# Reading a minibinder's interface with 6-carboxy-5,6,7,8-tetrahydropterin synthase

A leucine in a target loop stands out at this site, with several side chains of the starting binder gathered around it. The target is 6-carboxy-5,6,7,8-tetrahydropterin synthase from an Armatimonadota bacterium, and the binder is a 63-residue minibinder. Every structure and every verdict on binding here is computed rather than measured.

Target sequence: MYEIAIEDTFDAAHCLRDYEGSCSNLHGHTYRVRAAFRFRSLADSGLAFDFKKAKDLLKSILDHLDHKYINELSEFSIQNPSAENIARHIFDRIKDQVEQVYSVSVWETPTSCATYFEED

Starting binder: NHHHMSEEERQRRIVIVQILYRIAQERLQRARAAGSSPDAEREIEELEEKLRTLEAQLAELQQ

Folding the sequences together gives this model.
Amino acid sequence: MYEIAIEDTFDAAHCLRDYEGSCSNLHGHTYRVRAAFRFRSLADSGLAFDFKKAKDLLKSILDHLDHKYINELSEFSIQNPSAENIARHIFDRIKDQVEQVYSVSVWETPTSCATYFEED
Amino acid sequence: NHHHMSEEERQRRIVIVQILYRIAQERLQRARAAGSSPDAEREIEELEEKLRTLEAQLAELQQ
Repeated sequence: MYEIAIEDTFDAAHCLRDYEGSCSNLHGHTYRVRAAFRFRSLADSGLAFDFKKAKDLLKSILDHLDHKYINELSEFSIQNPSAENIARHIFDRIKDQVEQVYSVSVWETPTSCATYFEED
Repeated sequence: NHHHMSEEERQRRIVIVQILYRIAQERLQRARAAGSSPDAEREIEELEEKLRTLEAQLAELQQ
């Protein structure tokens, strides 16, 4: 089993709504994102997957979030744009195109990370 | 436009734009300090465009 990972970033503003839907604090982050993929075998080239293709896919997904107030996006109209929910959202967008995605990790600060993963 | 926006909504949008502006400025400063490469040059160009867009948005909101 081989794992490869790539990283990228995006900037966004968000707030986390309380149980009544109110939001009093706005926060901005440079989010660091890591996507990891798992493969059982290598191609004849010795590569599990093309890093350029993985990075291009991740960038296309992150461009949707980048430089936004992400609470206004439809995918966060009900659920809060927490690091956990952002990680799951990115994972699902990758999974739609690359079955072998294993995990997505999102850092709101250099030392705080939420990861969504699926074991299959 | 000002005719369709409450003062509270306008102030909130100003804060959002200011947050994004500060983040883009800090990233631009780091990208310029990291030295020259094709990836760094592309990032600098993207950040400069984002800053121009944010400056225009802020000017519109503050009229």

That leucine is the target's L26. The binder's first helix runs past it toward the strand carrying target D11, while its second helix meets target D66 and H67. Each design makes substitutions in the running best and is compared with it.

## L20→K and E46→I

Problem: Estimate whether L20→K with E46→I improves, impairs or maintains binding.

Solution: It likely impairs binding severely. Binder L20, in the first helix, nestles against target A12, A13, H67 and K68, while E46 only grazes target K59. The variant cannot be placed reliably. Burying a charge at position 20 may be costly, but the two substitutions are not separated.

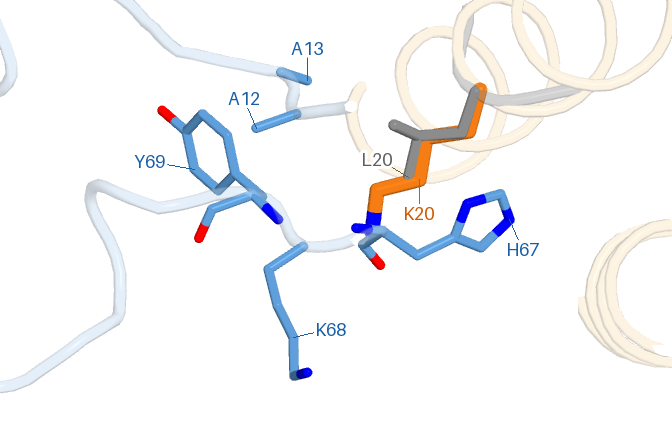
L20→K on the earlier pose near target A12, A13, H67 and K68, with the old side chain gray, the new one orange and target residues blue. Only one of the repeated predictions is pictured each time, with dashes for its possible hydrogen bonds; the discussion ignores those that don't recur across predictions.

## S6→T

Problem: Does S6→T represent an improvement in binding?

Solution: No, predicted binding is about the same. This binder loop position makes no lasting target contact as serine or threonine, so the extra methyl presumably has nothing to act on. The starting design remains the running best.

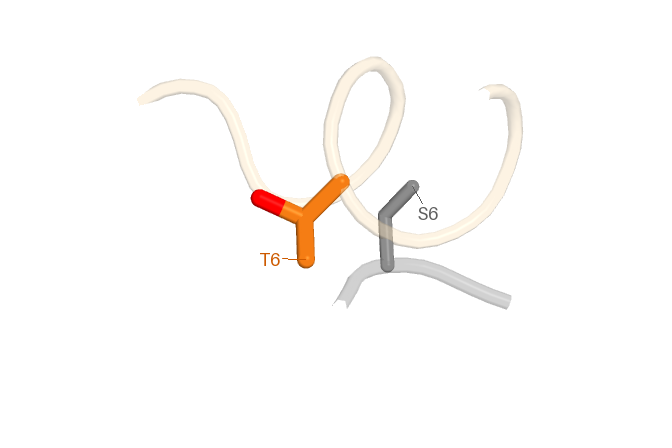
S6→T, with no target residue close enough to draw.

## I23→V and T53→D

Problem: Is I23→V with T53→D likely to harm binding?

Solution: No, it is likely beneficial. Binder I23 lies against target D11, G28 and H29; the shorter valine keeps the first two and trades H29 for T30. In the second helix, T53 has no steady partner, whereas D53 brushes target H67. Either substitution could be responsible, and both enter the running best.

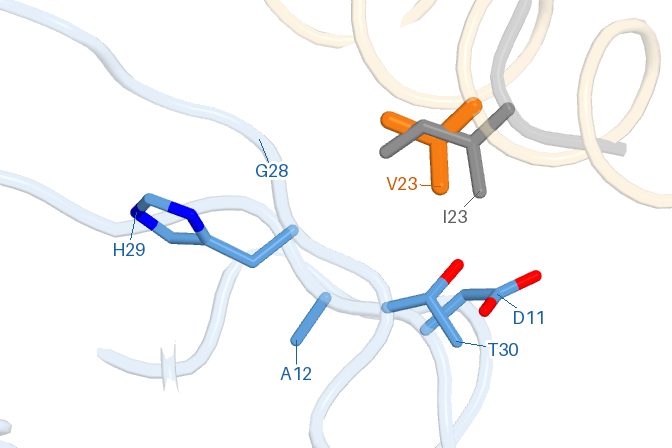
I23→V beside target D11, G28, H29 and T30.

## R27→N

Problem: What is the verdict on R27→N: a help, a hindrance or neither?

Solution: A major hindrance, by prediction. Binder R27, in the first helix, hydrogen-bonds to target T9 and forms a salt bridge with D11. With asparagine, no dependable binding arrangement emerges. This short amide may be unable to replace arginine's hold on the strand.

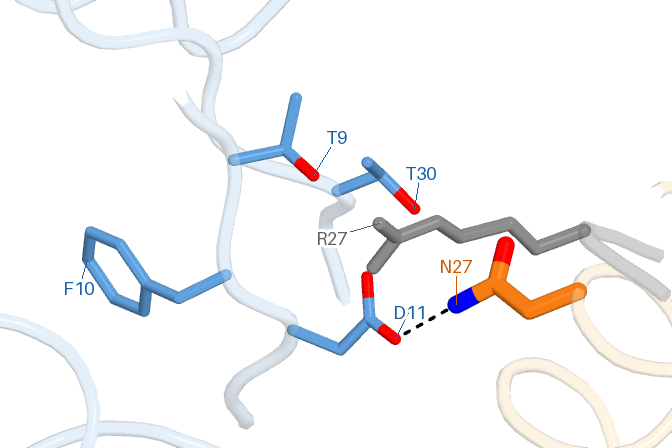
R27→N beside target T9, D11 and T30.

## K50→F and L54→F

Problem: Predict the effect of K50→F with L54→F on complex formation.

Solution: Complex formation is predicted to be disfavoured. Binder K50 forms a salt bridge with target D66, and both it and L54 rest against H67. The variant sits differently, with F50 skimming target S24 and F54 lacking a steady contact. Lost charge pairing or added bulk could explain this.

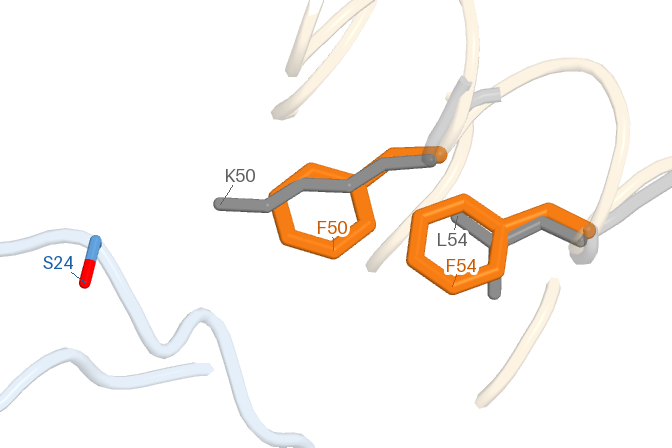
K50→F and L54→F near target S24, with the old binder laid onto the new pose.

## V15→A and I16→L

Problem: Does V15→A with I16→L improve, impair or maintain binding?

Solution: It likely impairs binding greatly. Binder V15 and I16 both hug target L26, and I16 also meets Y69. The variant's placement is uncertain. Trimming one side chain and moving the other's branch point may spoil the nonpolar fit, though their shares are unknown.

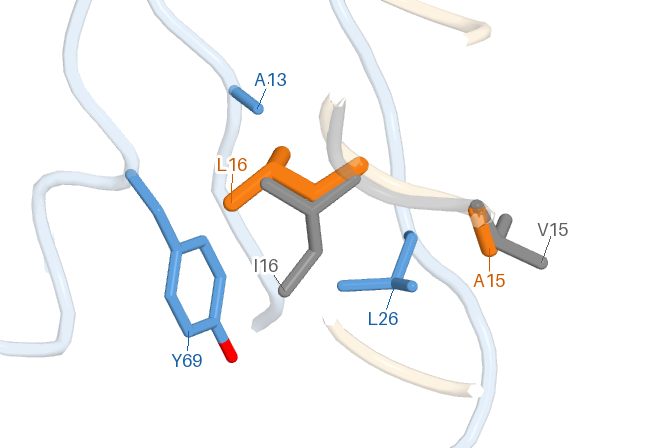
V15→A and I16→L on the earlier pose, near target A13, L26 and Y69.

## R27→Y and D53→Q

Problem: Is R27→Y with D53→Q an improvement?

Solution: No, it is a large predicted regression. Binder R27's bonds to target T9 and D11 and D53's light touch on H67 give way to a complex that cannot be modelled with confidence. Tyrosine may fit the strand poorly, but the glutamine could also contribute.

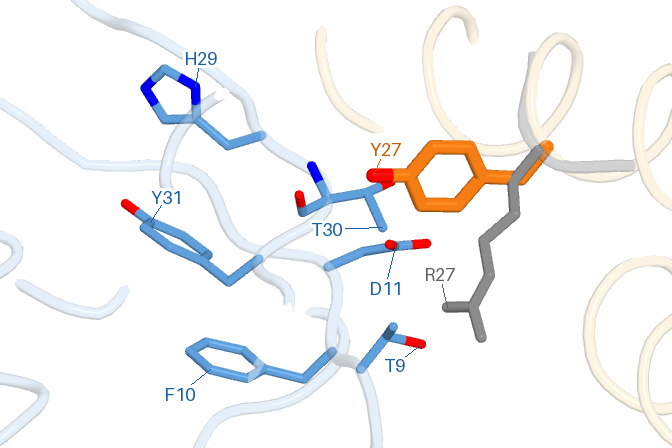
R27→Y on the earlier pose, near target T9, D11 and T30.

## R13→F

Problem: Is R13→F likely to harm binding?

Solution: Yes, it is likely very harmful. In the running best, binder R13 forms a salt bridge from the first helix to target E72. Phenylalanine cannot pair with a carboxylate, which may be why the variant finds no convincing position on the target.

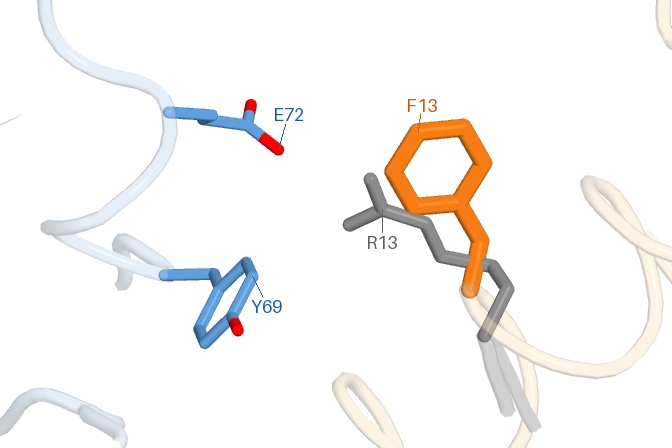
R13→F beside target Y69 and E72.

## L20→M

Problem: Is L20→M a help, a hindrance or neither?

Solution: A serious hindrance to predicted binding. Leucine fits among target A12, A13, H67 and K68, but methionine yields no trustworthy complex. Both are nonpolar, so the pocket seems to need leucine's compact, branched shape as well as its greasiness.

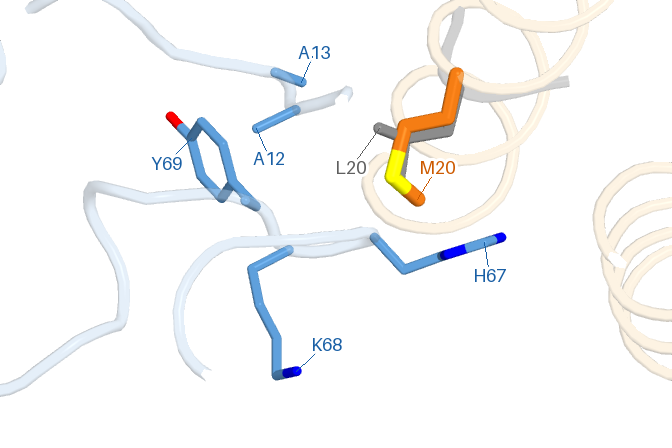
L20→M among target A12, A13, H67 and K68.

## R27→H

Problem: Predict the effect of R27→H on complex formation.

Solution: Complex formation is predicted to be strongly favoured. Arginine's salt bridge to target D11 and hydrogen bond to T9 go, while histidine hydrogen-bonds to D11 and lies against D11 and T30. Binder E46 also gains a salt bridge with target K59. Positive charge thus seems dispensable here, and a compact ring that bonds to D11 may fit better than asparagine or tyrosine. The substitution joins the running best.

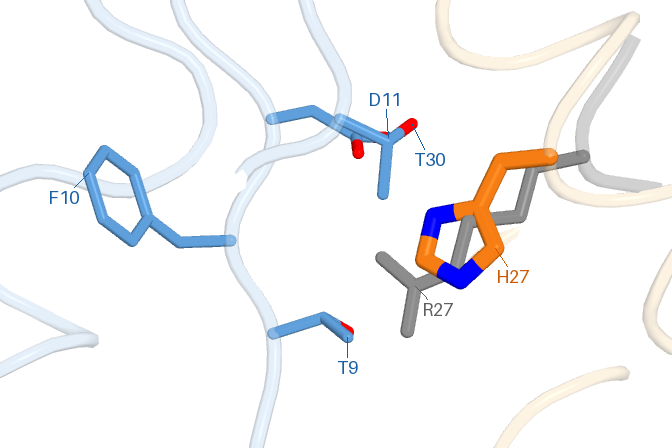
R27→H beside target T9, D11 and T30.

## V15→R

Problem: Estimate whether V15→R improves, impairs or maintains binding.

Solution: It likely impairs binding sharply. Binder V15 sits snugly against target L26, which arginine hardly reaches. A long, charged side chain is probably a poor cover for that nonpolar surface.

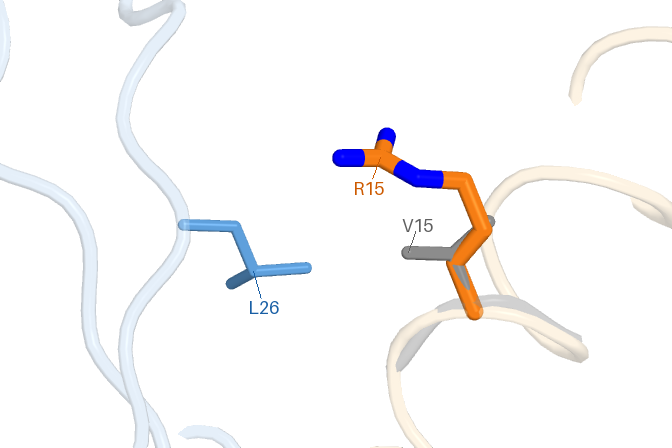
V15→R beside target L26.

## V23→L

Problem: Does V23→L represent an improvement?

Solution: No, a steep regression is predicted. Leucine touches the same target residues as valine does in the running best: D11, G28 and H29. However, binder H27 loses its packing with target D11 and T30, and binder R30 loses a hydrogen bond to T30. Leucine, branching farther out than valine or isoleucine, may nudge the helix off the strand.

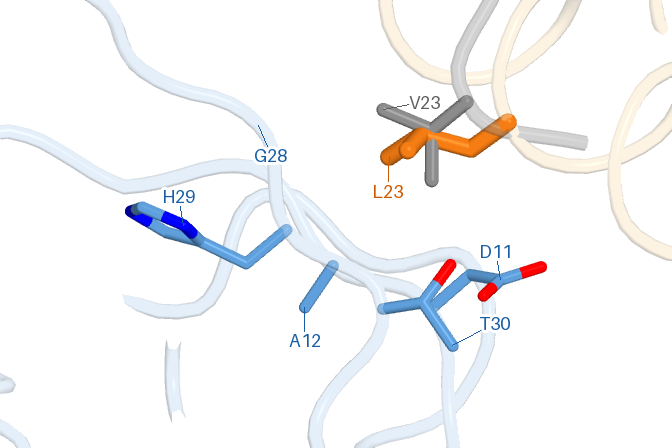
V23→L beside target D11, G28, H29 and T30.

## A24→H

Problem: Is A24→H likely to harm binding?

Solution: No, it is likely beneficial. Binder A24, in the first helix, scarcely meets target D11. Histidine rests against and hydrogen-bonds to both D11 and H67, apparently filling a polar gap. Binder D53 gains a hydrogen bond to target H67, although binder H27 loses contact with T30. The running best takes up H24.

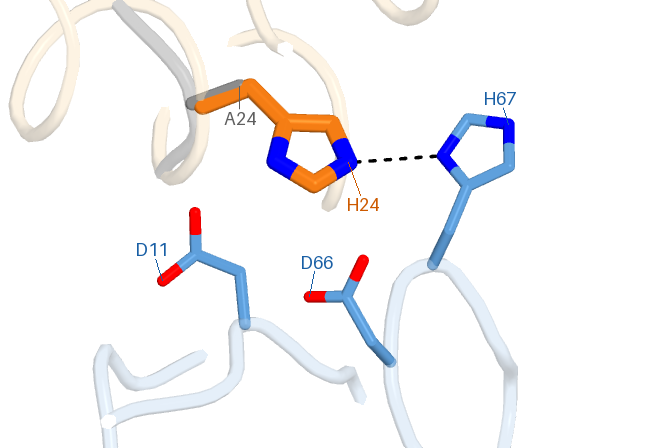
A24→H beside target D11, D66 and H67.

## L20→K and V23→G

Problem: Is L20→K with V23→G a help, a hindrance or neither?

Solution: A severe hindrance, according to the model. Binder L20 fills the pocket by target A12 and A13, and V23 covers D11, G28 and H29. The variant has no reliable placement. Lysine brings charge into the pocket, while glycine removes a side chain and can loosen a helix; either might be enough.

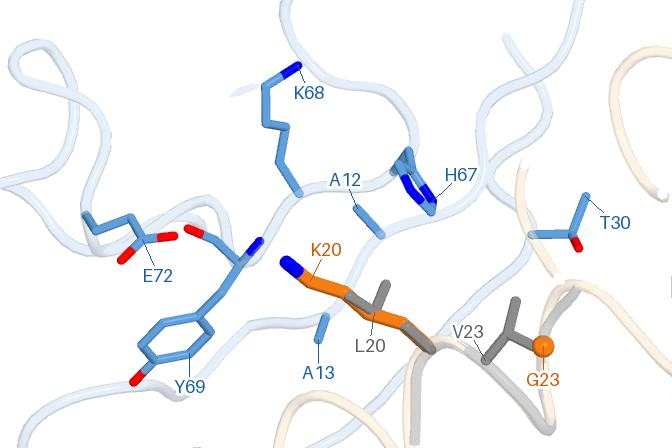
L20→K and V23→G on the earlier pose, near target A12, A13, T30, H67 and K68.

## V23→T and E46→Q

Problem: Predict the effect of V23→T with E46→Q on complex formation.

Solution: Complex formation is predicted to be strongly disfavoured. The binder shifts, and T23 touches target G28 and hydrogen-bonds to its backbone but lacks valine's contacts with D11 and H29. Q46 loses glutamate's faint contact with target K59. The new bond seems not to compensate, though neither substitution is tested alone.

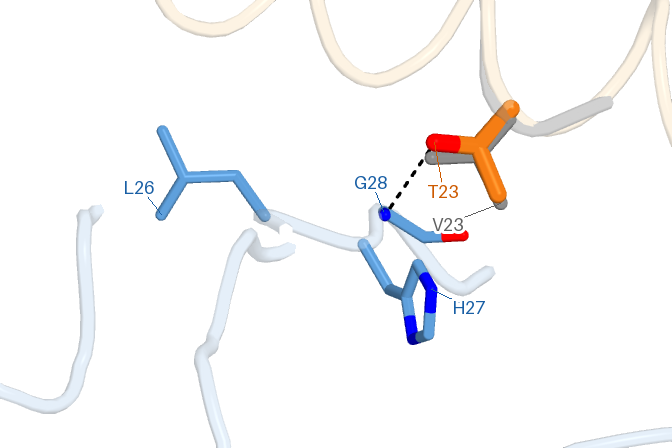
V23→T near target L26, H27 and G28, with the old binder laid onto the new pose.

## L20→A and H24→Y

Problem: Does L20→A with H24→Y improve, impair or maintain binding?

Solution: It likely impairs binding heavily. Binder L20's pocket contacts and H24's bonds to target D11 and H67 give way to an uncertain complex. Alanine may leave a cavity, and tyrosine may crowd the gap that histidine spans, but the blame cannot be divided.

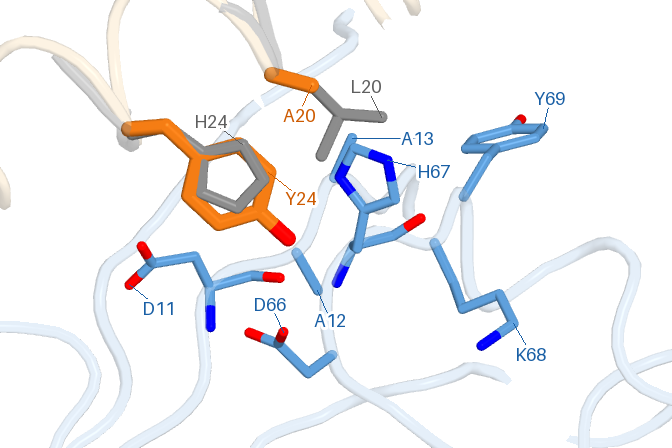
L20→A and H24→Y on the earlier pose, near target D11, A12, A13, H67 and K68.

## The overall best design

The best design carries I23→V, A24→H, R27→H and T53→D. It is predicted to bind far better than the start, with a confidently modelled interface.

Final binder: NHHHMSEEERQRRIVIVQILYRVHQEHLQRARAAGSSPDAEREIEELEEKLRDLEAQLAELQQ

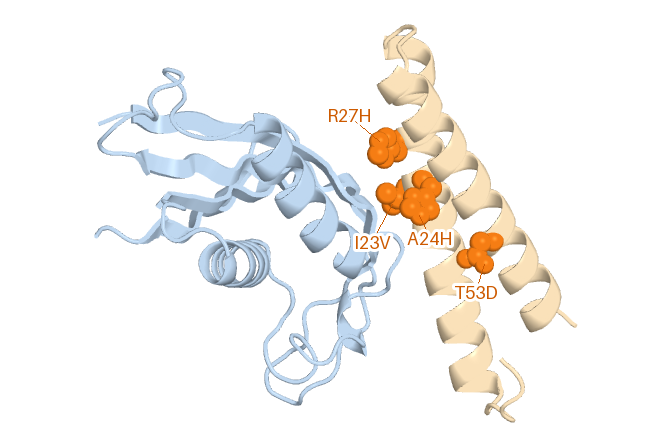
The final complex, with the target pale blue, the binder pale orange and side chains that differ from the start as orange spheres.

## What this target wants from a binder

The predictions favor a closely fitted nonpolar face on the first helix. Binder V15, I16 and I19 surround target L26, leucine at 20 fills the pocket among A12, A13, H67 and K68, and valine suits position 23 against G28.

Around this face they favor well-placed polar groups. Binder histidines at 24 and 27 hydrogen-bond to target D11, with H24 also reaching H67. Binder R13 pairs with target E72, while R12 and R30 bond to Y69 and T30, contacts that no substitution of those two arginines tests. On the second helix, K50 pairs with target D66, and D53 and L54 meet H67.

The predictions argue against arginine at binder position 15, methionine at 20, leucine at 23, asparagine at 27 and phenylalanine at 13. Less directly, the paired substitutions caution against charge or a tiny side chain at 20, glycine or threonine at 23, and large aromatics at 24, 27, 50 and 54.